# Interface edits in a minibinder against a plasmid pRiA4b Orf3-like protein

Target, a bacterial plasmid pRiA4b Orf3-like domain-containing protein: MKVYQLRVSIIGLARVYRIIEASEDCTLDDLHDEIFDAFDRFDPHLYSFFITRKDTDSFRAIYDAPEFTHPDNTEPFMGEAAKDSAAETRIGDIGLKEKEVFHYLFDFGDDWWHRIRVQSVKEVKAPKEVIRITKSVGNSPPQYPDYEDEEFDEEDE

Starting minibinder, 66 residues: MELSKEEILERIAERMIRVFERTGSIDEAVDYVAEEFPEYIPLLYLYKHRFKKILYTLYSLRERRR

Folding the sequences together gives this model.
């Protein structure tokens, strides 16, 4: 069984990252759940994975990559075929290699972009461990920053 | 007369494409629809990433035709 070590960082906050260990039989939806927890999020939203296979800052290139999305977001859209479901896609079926980078978007309104780097792919014989956070560096930003509310309240109160 | 969801999505896409073709800016296309058609805001933001993908696809096709 292959096990992936994935370095997940928030784009724009590279010092805040998590290492997630995921076996090849985990789905991309399982990976989403672990990333959601790893960054202390509490309010569910739609998401997509983009299998870019390269570290790029070009959103055009990211959006051109194969997309796997939240199972409730697969319906056909304006002449485009239905999208592939992250819940039906095993990580092992993607064929990710060491040093490849792919991208993850959480919350289409707030656009939480993440970079995911494949740090290693290892063969193991431990079928009980499927997915877990193995390292956490830096404090996650809150899912909903409150600085707009703080600006409303500050001097006039 | 109530427009269907599909009709509203088509109107959003048409306006966004027109603004994007003129300005090259996805953000301006989103802002235009939000300002001119505030009743479409729920569907605009619910499908924002899909509209962005359509616009980026059109940009890529224009680059290839050159």
């Amino acid at each position: 069984m292959k096990v992936y070590q994935l370095r997940v960082s928030i784009i724009g906050l590279a010092r805040v990252y998590r290492i997630i260990e995921a076996s090849e039989d985990c789905t991309l939806d399982d990976l989403h759940d672990e990333i959601f927890d790893a960054f202390d999020r509490f309010d569910p939203h739609l998401y997509s994975f983009f299998i870019t296979r390269k570290d790029t800052d070009s959103f055009r290139a990211i959006y051109d990559a194969p997309e796997f999305t939240h199972p409730d977001n697969t319906e056909p859209f304006m002449g485009e075929a239905a999208k592939d479901s992250a819940a039906e896609t095993r990580i092992g079926d993607i064929g990710l290699k060491e040093k490849e980078v792919f991208h993850y978007l959480f919350d289409f309104g707030d656009d939480w972009w993440h970079r995911i780097r494949v740090q290693s792919v290892k063969e193991v014989k431990a079928p009980k461990e499927v997915i877990r956070i193995t390292k956490s560096v830096g404090n996650s930003p809150p899912q909903y920053p409150d600085y707009e509310d703080e600006e409303f309240d500050e001097e006039d109160e | 007369m109530e427009l269907s969801k599909e009709e509203i999505l088509e109107r959003i896409a048409e306006r966004m494409i027109r603004v994007f073709e003129r300005t090259g800016s996805i953000d301006e296309a989103v802002d235009y629809v939000a300002e001119e058609f505030p009743e479409y805001i729920p569907l605009l933001y619910l499908y924002k990433h899909r509209f962005k993908k359509i616009l980026y696809t059109l940009y890529s096709l224009r680059e290839r035709r050159r």

The site consisted mainly of target loops, including N73 to M78 and F108 to D111, together with the helical residues F59, R60 and Y63. Binder helix 3 supplied most of the starting contacts, through aromatic and basic side chains between Y47 and Y59, while helix 1 reached target E75, F77 and M78.

All structures were predicted, and every binding outcome was inferred from them without measurement. Each step was built on, and compared with, the best design up to that point, called the reference. Edits always refer to binder residues.

## Step 1: R50N

R50N, in helix 3, ranked lower than the starting design. The arginine had hydrogen-bonded to the backbone of target N73 and E75 and lain against F77 and K83. Asparagine is probably too short to span this loop, although the variant could not be placed reliably on the target.

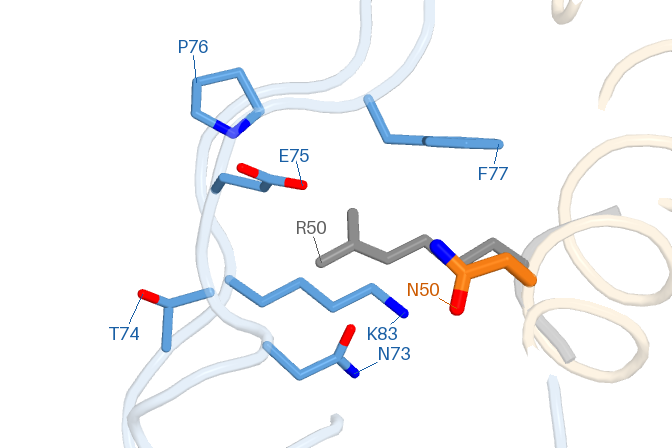
R50N overlaid on the reference pose, with the old side chain gray, the new one orange and target residues, including N73, E75 and F77, blue. The close-ups each come from a single predicted structure, whose polar contacts are dashed; a bond that most other predictions lack is treated as absent in the text.

## Step 2: K48Y

The K48Y variant was predicted to bind worse. The lysine had formed a salt bridge with target D111 and a hydrogen bond to the G109 backbone. The new pose was uncertain, but a neutral tyrosine cannot make that charge pair, which may explain the decline.

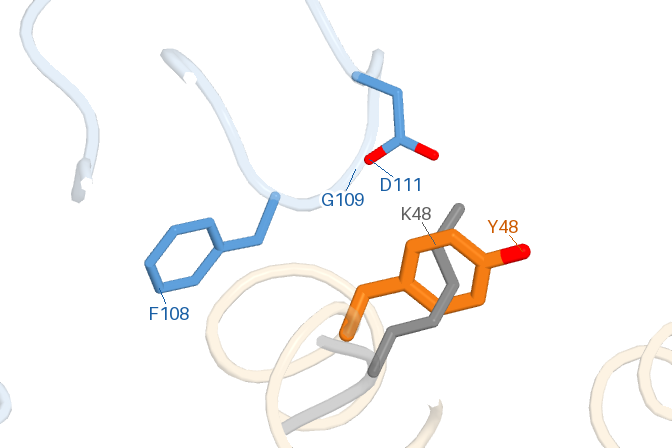
K48Y beside target F108, G109 and D111.

## Step 3: R50M, K52R, Y56N and Y59F

Together, R50M, K52R, Y56N and Y59F ranked lower, and no dependable complex emerged. Methionine lacks the groups with which R50 had bonded to the target loop, and asparagine lacks the ring that Y56 had laid against target F59, R60 and Y63. The other two edits were conservative, but no individual effect could be separated.

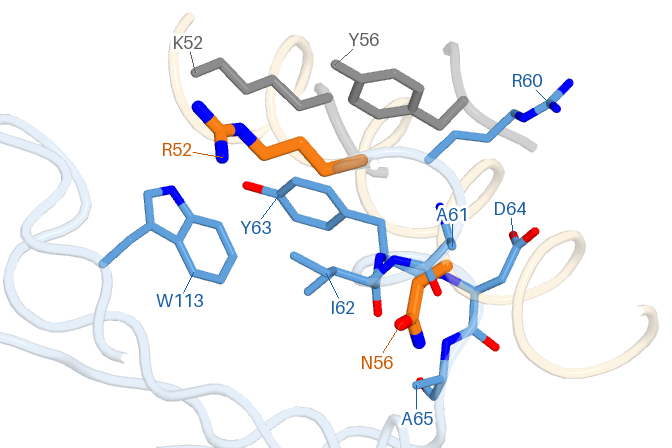
Y56N and K52R superimposed on the reference pose, near target R60, Y63 and W113.

## Step 4: H49V, R50M, I54H and E63S

Predicted binding worsened with H49V, R50M, I54H and E63S. Binder H49 had hydrogen-bonded to target E67, N73 and K83, while I54 had rested on F77 and E63 had only grazed R60. Removing the polar groups at 49 and 50, or adding one beside target F77, could have contributed. The new contacts were unresolved.

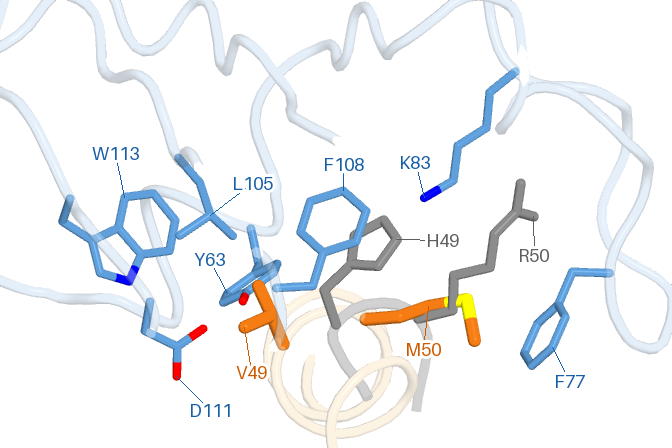
H49V and R50M overlaid on the reference pose, among target Y63, F77, K83 and F108.

## Step 5: I54V and Y56E

The pair I54V and Y56E ranked below the reference and left the pose in doubt. Valine shortened a side chain that had touched target F77. Glutamate could in principle pair with target R60, but it was probably a poor substitute for an aromatic ring against F59 and Y63.

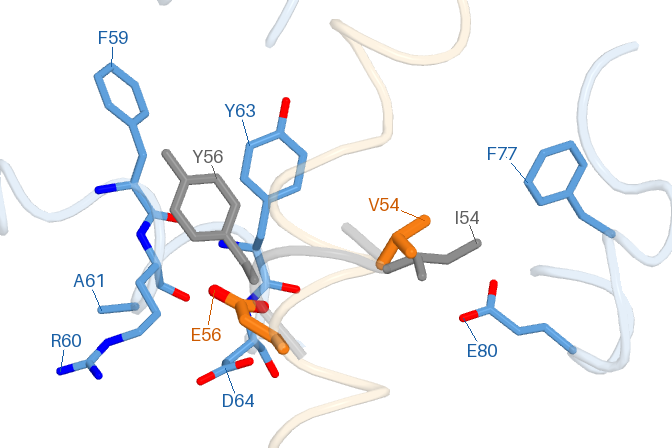
I54V and Y56E placed on the reference pose, with target F59, R60, Y63 and F77.

## Step 6: K52H and K53H

With K52H and K53H, the design was predicted to bind worse. Both lysines had leaned on target Y63, with K52 forming a salt bridge to D111 and K53 to E67. Histidine is shorter and mostly uncharged at neutral pH, so it may have served these acids poorly, though the model was too uncertain to show this.

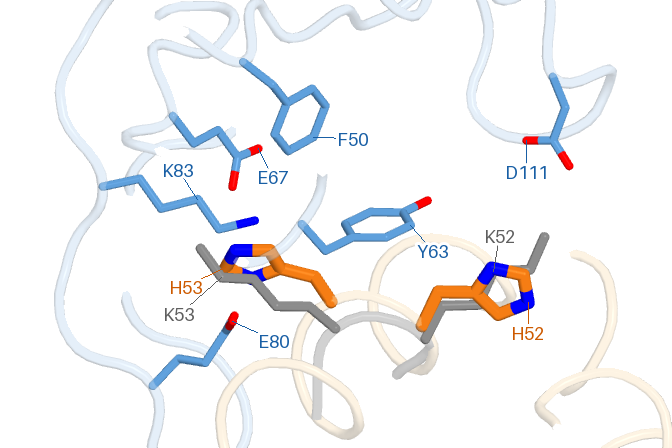
K52H and K53H near target Y63, E67 and D111.

## Step 7: F51Y, Y56P, Y59L and E63G

The combination of F51Y, Y56P, Y59L and E63G ranked lower and had no trustworthy placement. It added a hydroxyl to the ring contacting target F77 and removed the tyrosines beside R60. Proline and glycine may also have destabilized this stretch of helix 3.

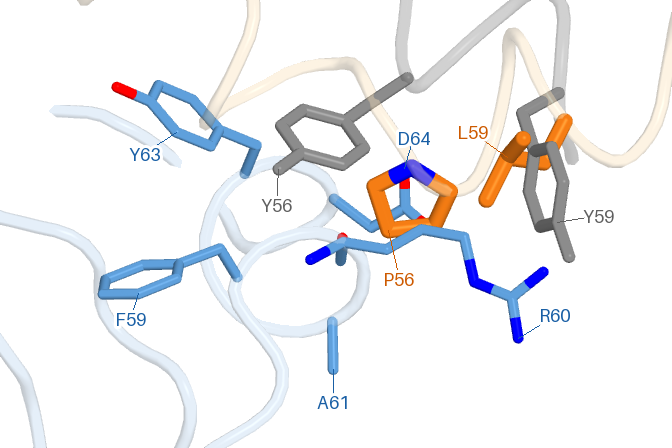
Y56P and Y59L superimposed on the reference pose, facing target F59, R60 and Y63.

## Step 8: Y47T, H49Q, R50Y and Y56S

A lower rank followed Y47T, H49Q, R50Y and Y56S. Binder Y47 had hydrogen-bonded to target E75 and contacted F77. Small side chains at 47 and 56 presumably covered less of the target's aromatic surface, but the hydrogen-bonding groups at 49 and 50 changed too, and the uncertain pose identified no single cause.

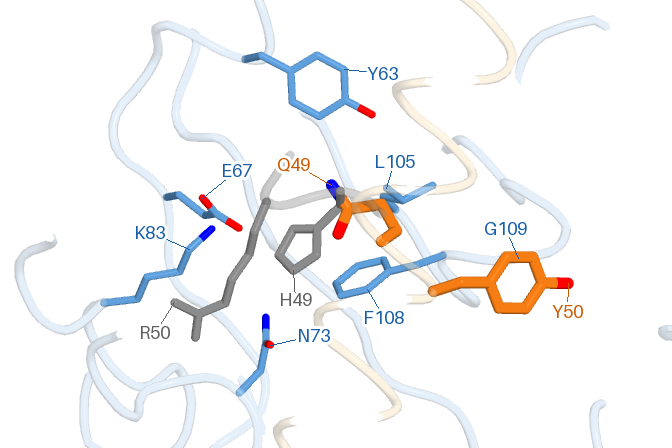
H49Q and R50Y among target Y63, E67, N73, K83 and F108.

## Step 9: H49P and R66Q

The variant carrying H49P and R66Q ranked higher and became the reference. Proline kept the contact with target F108 but gave up the histidine's hydrogen bonds and its contact with Y63. The salt bridge from binder K53 to target E67 also disappeared, as did the contact of I54 with F77. Residue 66, in the terminal loop, had no lasting contact in either form.

These losses did not explain the gain. Proline may have fitted better beside F108 or favorably constrained the backbone, but the two edits were not tested separately.

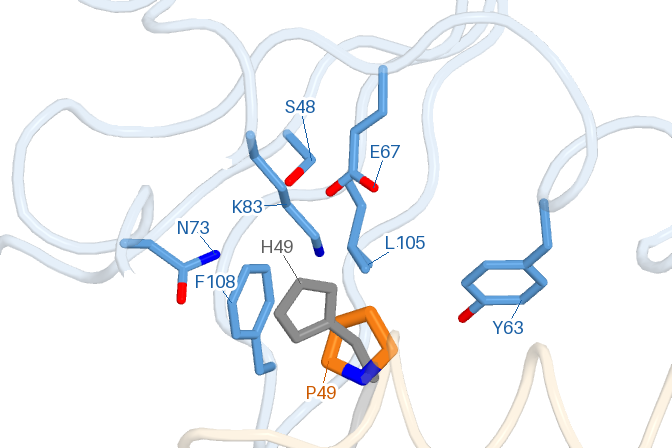
H49P with target Y63, E67, N73, K83 and F108.

## Step 10: K5H, Y45L, Y47L and P49V

The set K5H, Y45L, Y47L and P49V ranked far lower than the new reference. It removed the salt bridge partner (K5) and hydrogen bond donor (Y47) that had engaged target E75, and changed the residues lying against G109 and F108. Without a reliable complex, the loss could not be divided among the edits.

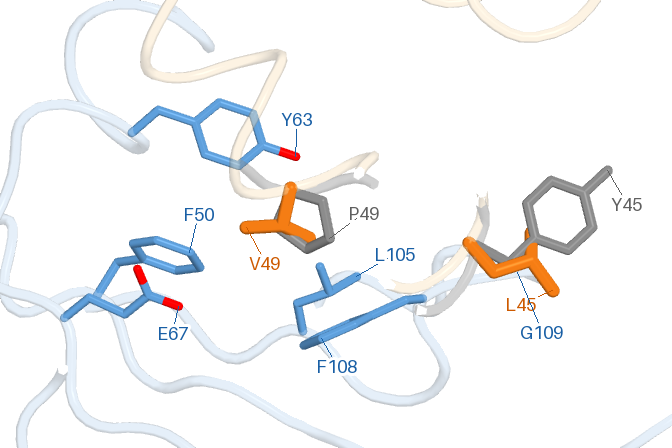
P49V and Y45L near target L105, F108 and G109.

## Step 11: R50H and Q66R

R50H, combined with the reversion Q66R, was predicted to bind worse, and its pose was unsettled. Because residue 66 had held no stable contact, R50H was the likelier cause. Like asparagine in step 1, histidine lacks arginine's reach toward the backbone of target N73 and E75, as well as its steady positive charge.

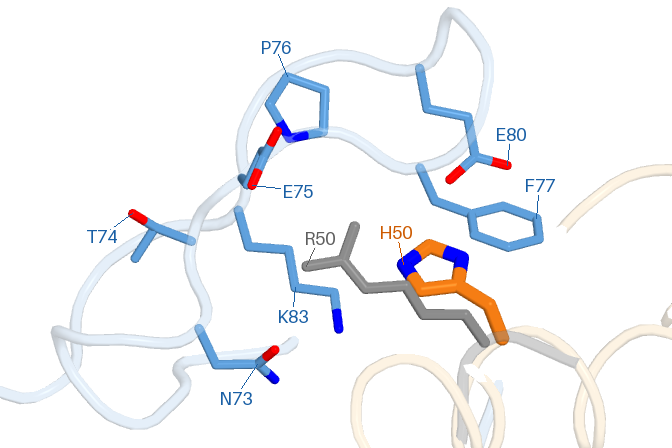
R50H beside target N73, E75, F77 and K83.

## Step 12: P49I

On its own, P49I ranked far lower. Proline had sat against target F108, and no credible pose was found with isoleucine in its place. Since both are nonpolar, hydrophobicity alone appeared insufficient here, and the branched side chain may have been too bulky.

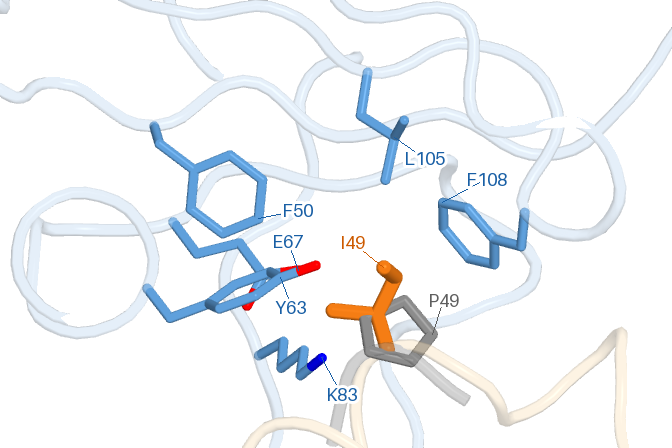
P49I among target F50, Y63, L105 and F108.

## Step 13: P49L

P49L was predicted to bind far worse, again without a well-defined complex. Leucine suits helices and branches farther from the backbone than isoleucine, yet it could not replace proline beside target F108. This suggested a preference for proline's compact ring or the backbone geometry it imposes.

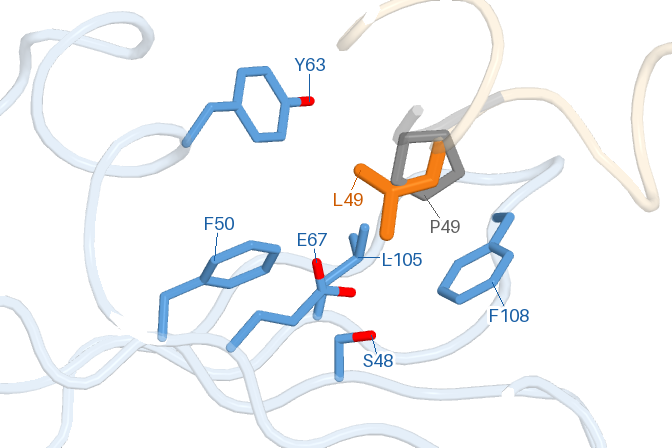
P49L near target S48, F50, L105 and F108.

## Step 14: Y47K

The single edit Y47K ranked far below the reference. Tyrosine had offered a hydrogen bond to target E75 and a ring to F77. Lysine could in principle pair with the glutamate, so the result suggested that the aromatic ring mattered, although the lysine's own contacts could not be established.

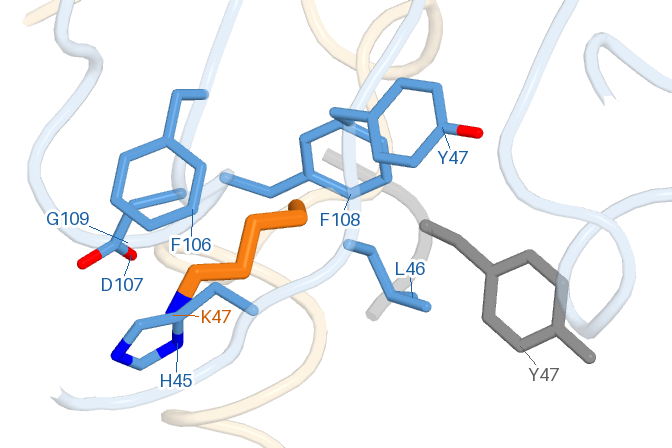
Y47K overlaid on the reference pose, with target L46, D107, F108 and G109.

## Step 15: Y45K, L46E, F51L and Y56F

Predicted binding was far worse after Y45K, L46E, F51L and Y56F. Charged residues replaced those touching target G109 and target L46, position 51 lost the ring that had met F77, and position 56 lost its hydroxyl. Any of these could have contributed, and the modelled complex was too doubtful to distinguish them.

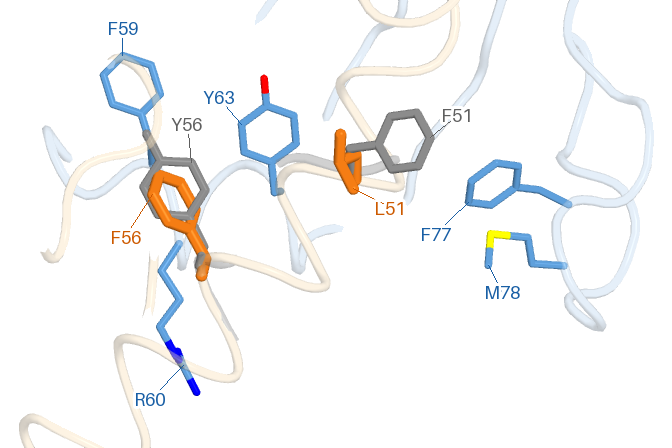
Y56F and F51L placed on the reference pose, beside target F59, Y63, F77 and M78.

## Step 16: E21K, Y45D, L46A and R65M

E21K, Y45D, L46A and R65M left the rank about unchanged and were not carried forward. Aspartate preserved the contact with target G109, while alanine only brushed target L46, N73 and F108. Binder L9 lost its contact with F77, and residues 21 and 65 made no persistent contact. Large side chains thus appeared dispensable at 45 and 46.

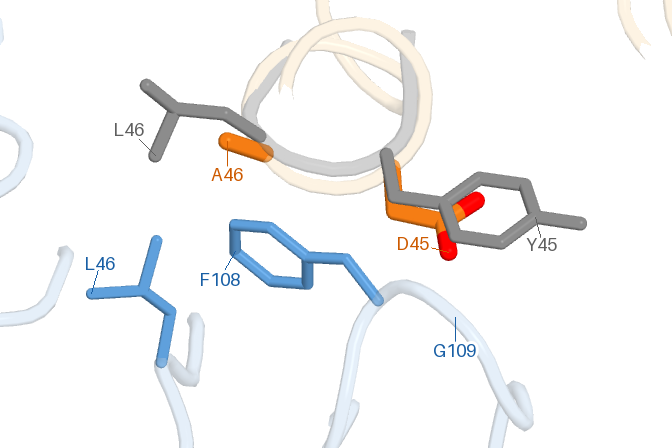
L46A and Y45D beside target L46, F108 and G109.

## Step 17: R11M, Y45D, L46A and T57R

With R11M, Y45D, L46A and T57R, the design ranked higher, and all four edits entered the reference. D45 and A46 made the same contacts as in step 16, and residue 11, in helix 1, had no stable contact before or after. Arginine at 57 formed a salt bridge with target E80, where threonine had lacked a steady partner. That longer, charged side chain was a plausible source of the gain, but the variants in steps 16 and 17 also differed at 11, 21 and 65.

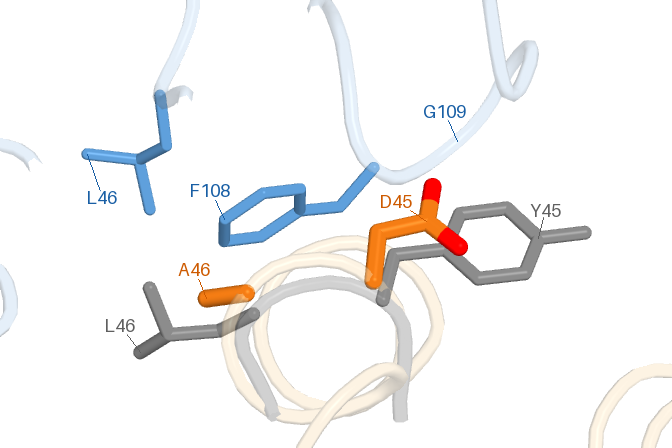
L46A and Y45D shown with target L46, F108 and G109.

## Step 18: Y59Q

Y59Q was predicted to bind better and was kept. Tyrosine 59 had contacted target R60 in the starting design but no longer did so consistently. Glutamine touched R60 only lightly, while neighboring binder S60 gained a contact with it. The smaller, flexible side chain may have let this end of helix 3 settle against the target.

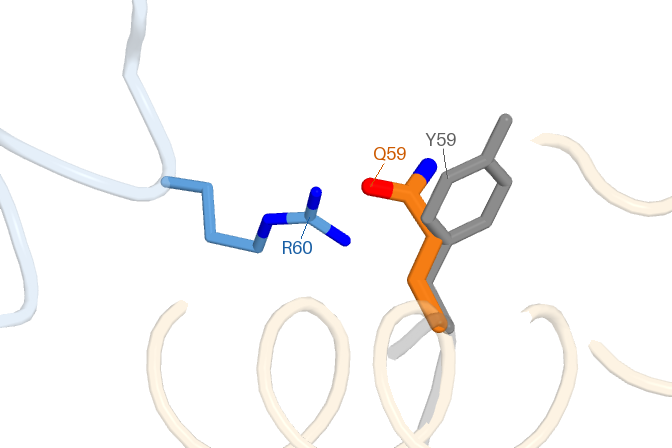
Y59Q next to target R60.

## Step 19: L9A, A46K, K53R and E63H

The variant with L9A, A46K, K53R and E63H ranked about level with the reference, which was retained. Binder K46 lay against target L46, hydrogen-bonded to the D72 backbone and formed a salt bridge with E75. Binder R53 paired with target E80 and R50 with E75, while A9 still contacted F77 and E10 gained contacts with F77 and M78.

Against these gains, salt bridges were lost from binder E63 to target R60, K5 to E75 and K52 to D111. The changes may have offset one another.

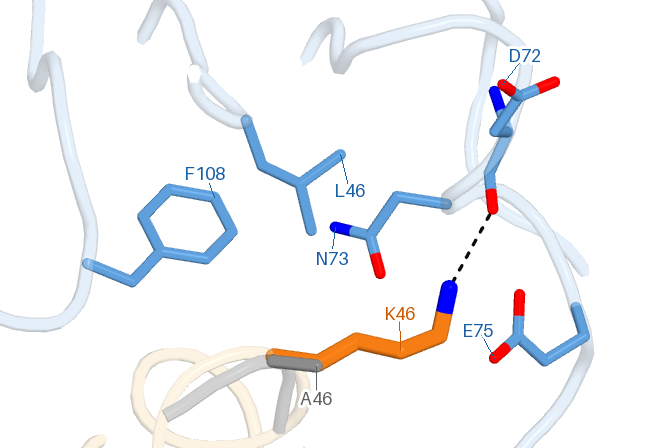
A46K among target L46, D72, N73, E75 and F108.

## The design carrying R11M, Y45D, L46A, H49P, T57R, Y59Q and R66Q

The design from step 18 was the best overall. It ranked far higher than the starting design, and its interface was predicted with confidence.

Final sequence: MELSKEEILEMIAERMIRVFERTGSIDEAVDYVAEEFPEYIPLLDAYKPRFKKILYRLQSLRERRQ

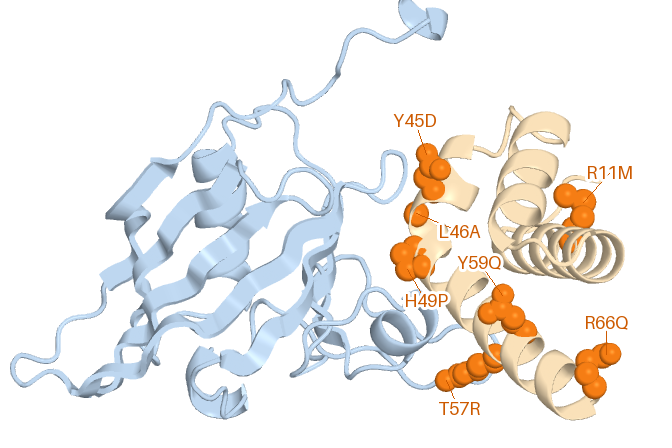
The final complex, with the target pale blue, the binder pale orange and side chains that differ from the start shown as orange spheres.

## What the predictions favored at this site

The predictions favored nonpolar cover for target F77 and M78, supplied by binder L9, A13, Y47 and F51, and an aromatic Y56 against target F59, R60 and Y63. Complementary charges accompanied these contacts: binder K5 with target E75, K48 and K52 with D111, and E63 with R60.

Single edits gave the clearest evidence. They favored tyrosine at 47 for target E75 and F77, lysine at 48 for D111 and the nearby backbone, proline at 49 against F108, and arginine at 50 for the backbone of N73 and E75. Glutamine was preferred to tyrosine at 59, near target R60. Grouped edits indicated that 45 and 46 tolerated smaller residues. Arginine at 57 may have helped, although its salt bridge with target E80 was not among the final contacts.

The predictions argued against branched aliphatic residues at 49, replacing the arginine at 50, and removing the charge at 48 or the tyrosine at 47. Every variant that replaced Y56 also ranked lower, though each carried other edits. Additional polar contacts did not reliably improve predicted binding when existing salt bridges were lost in exchange.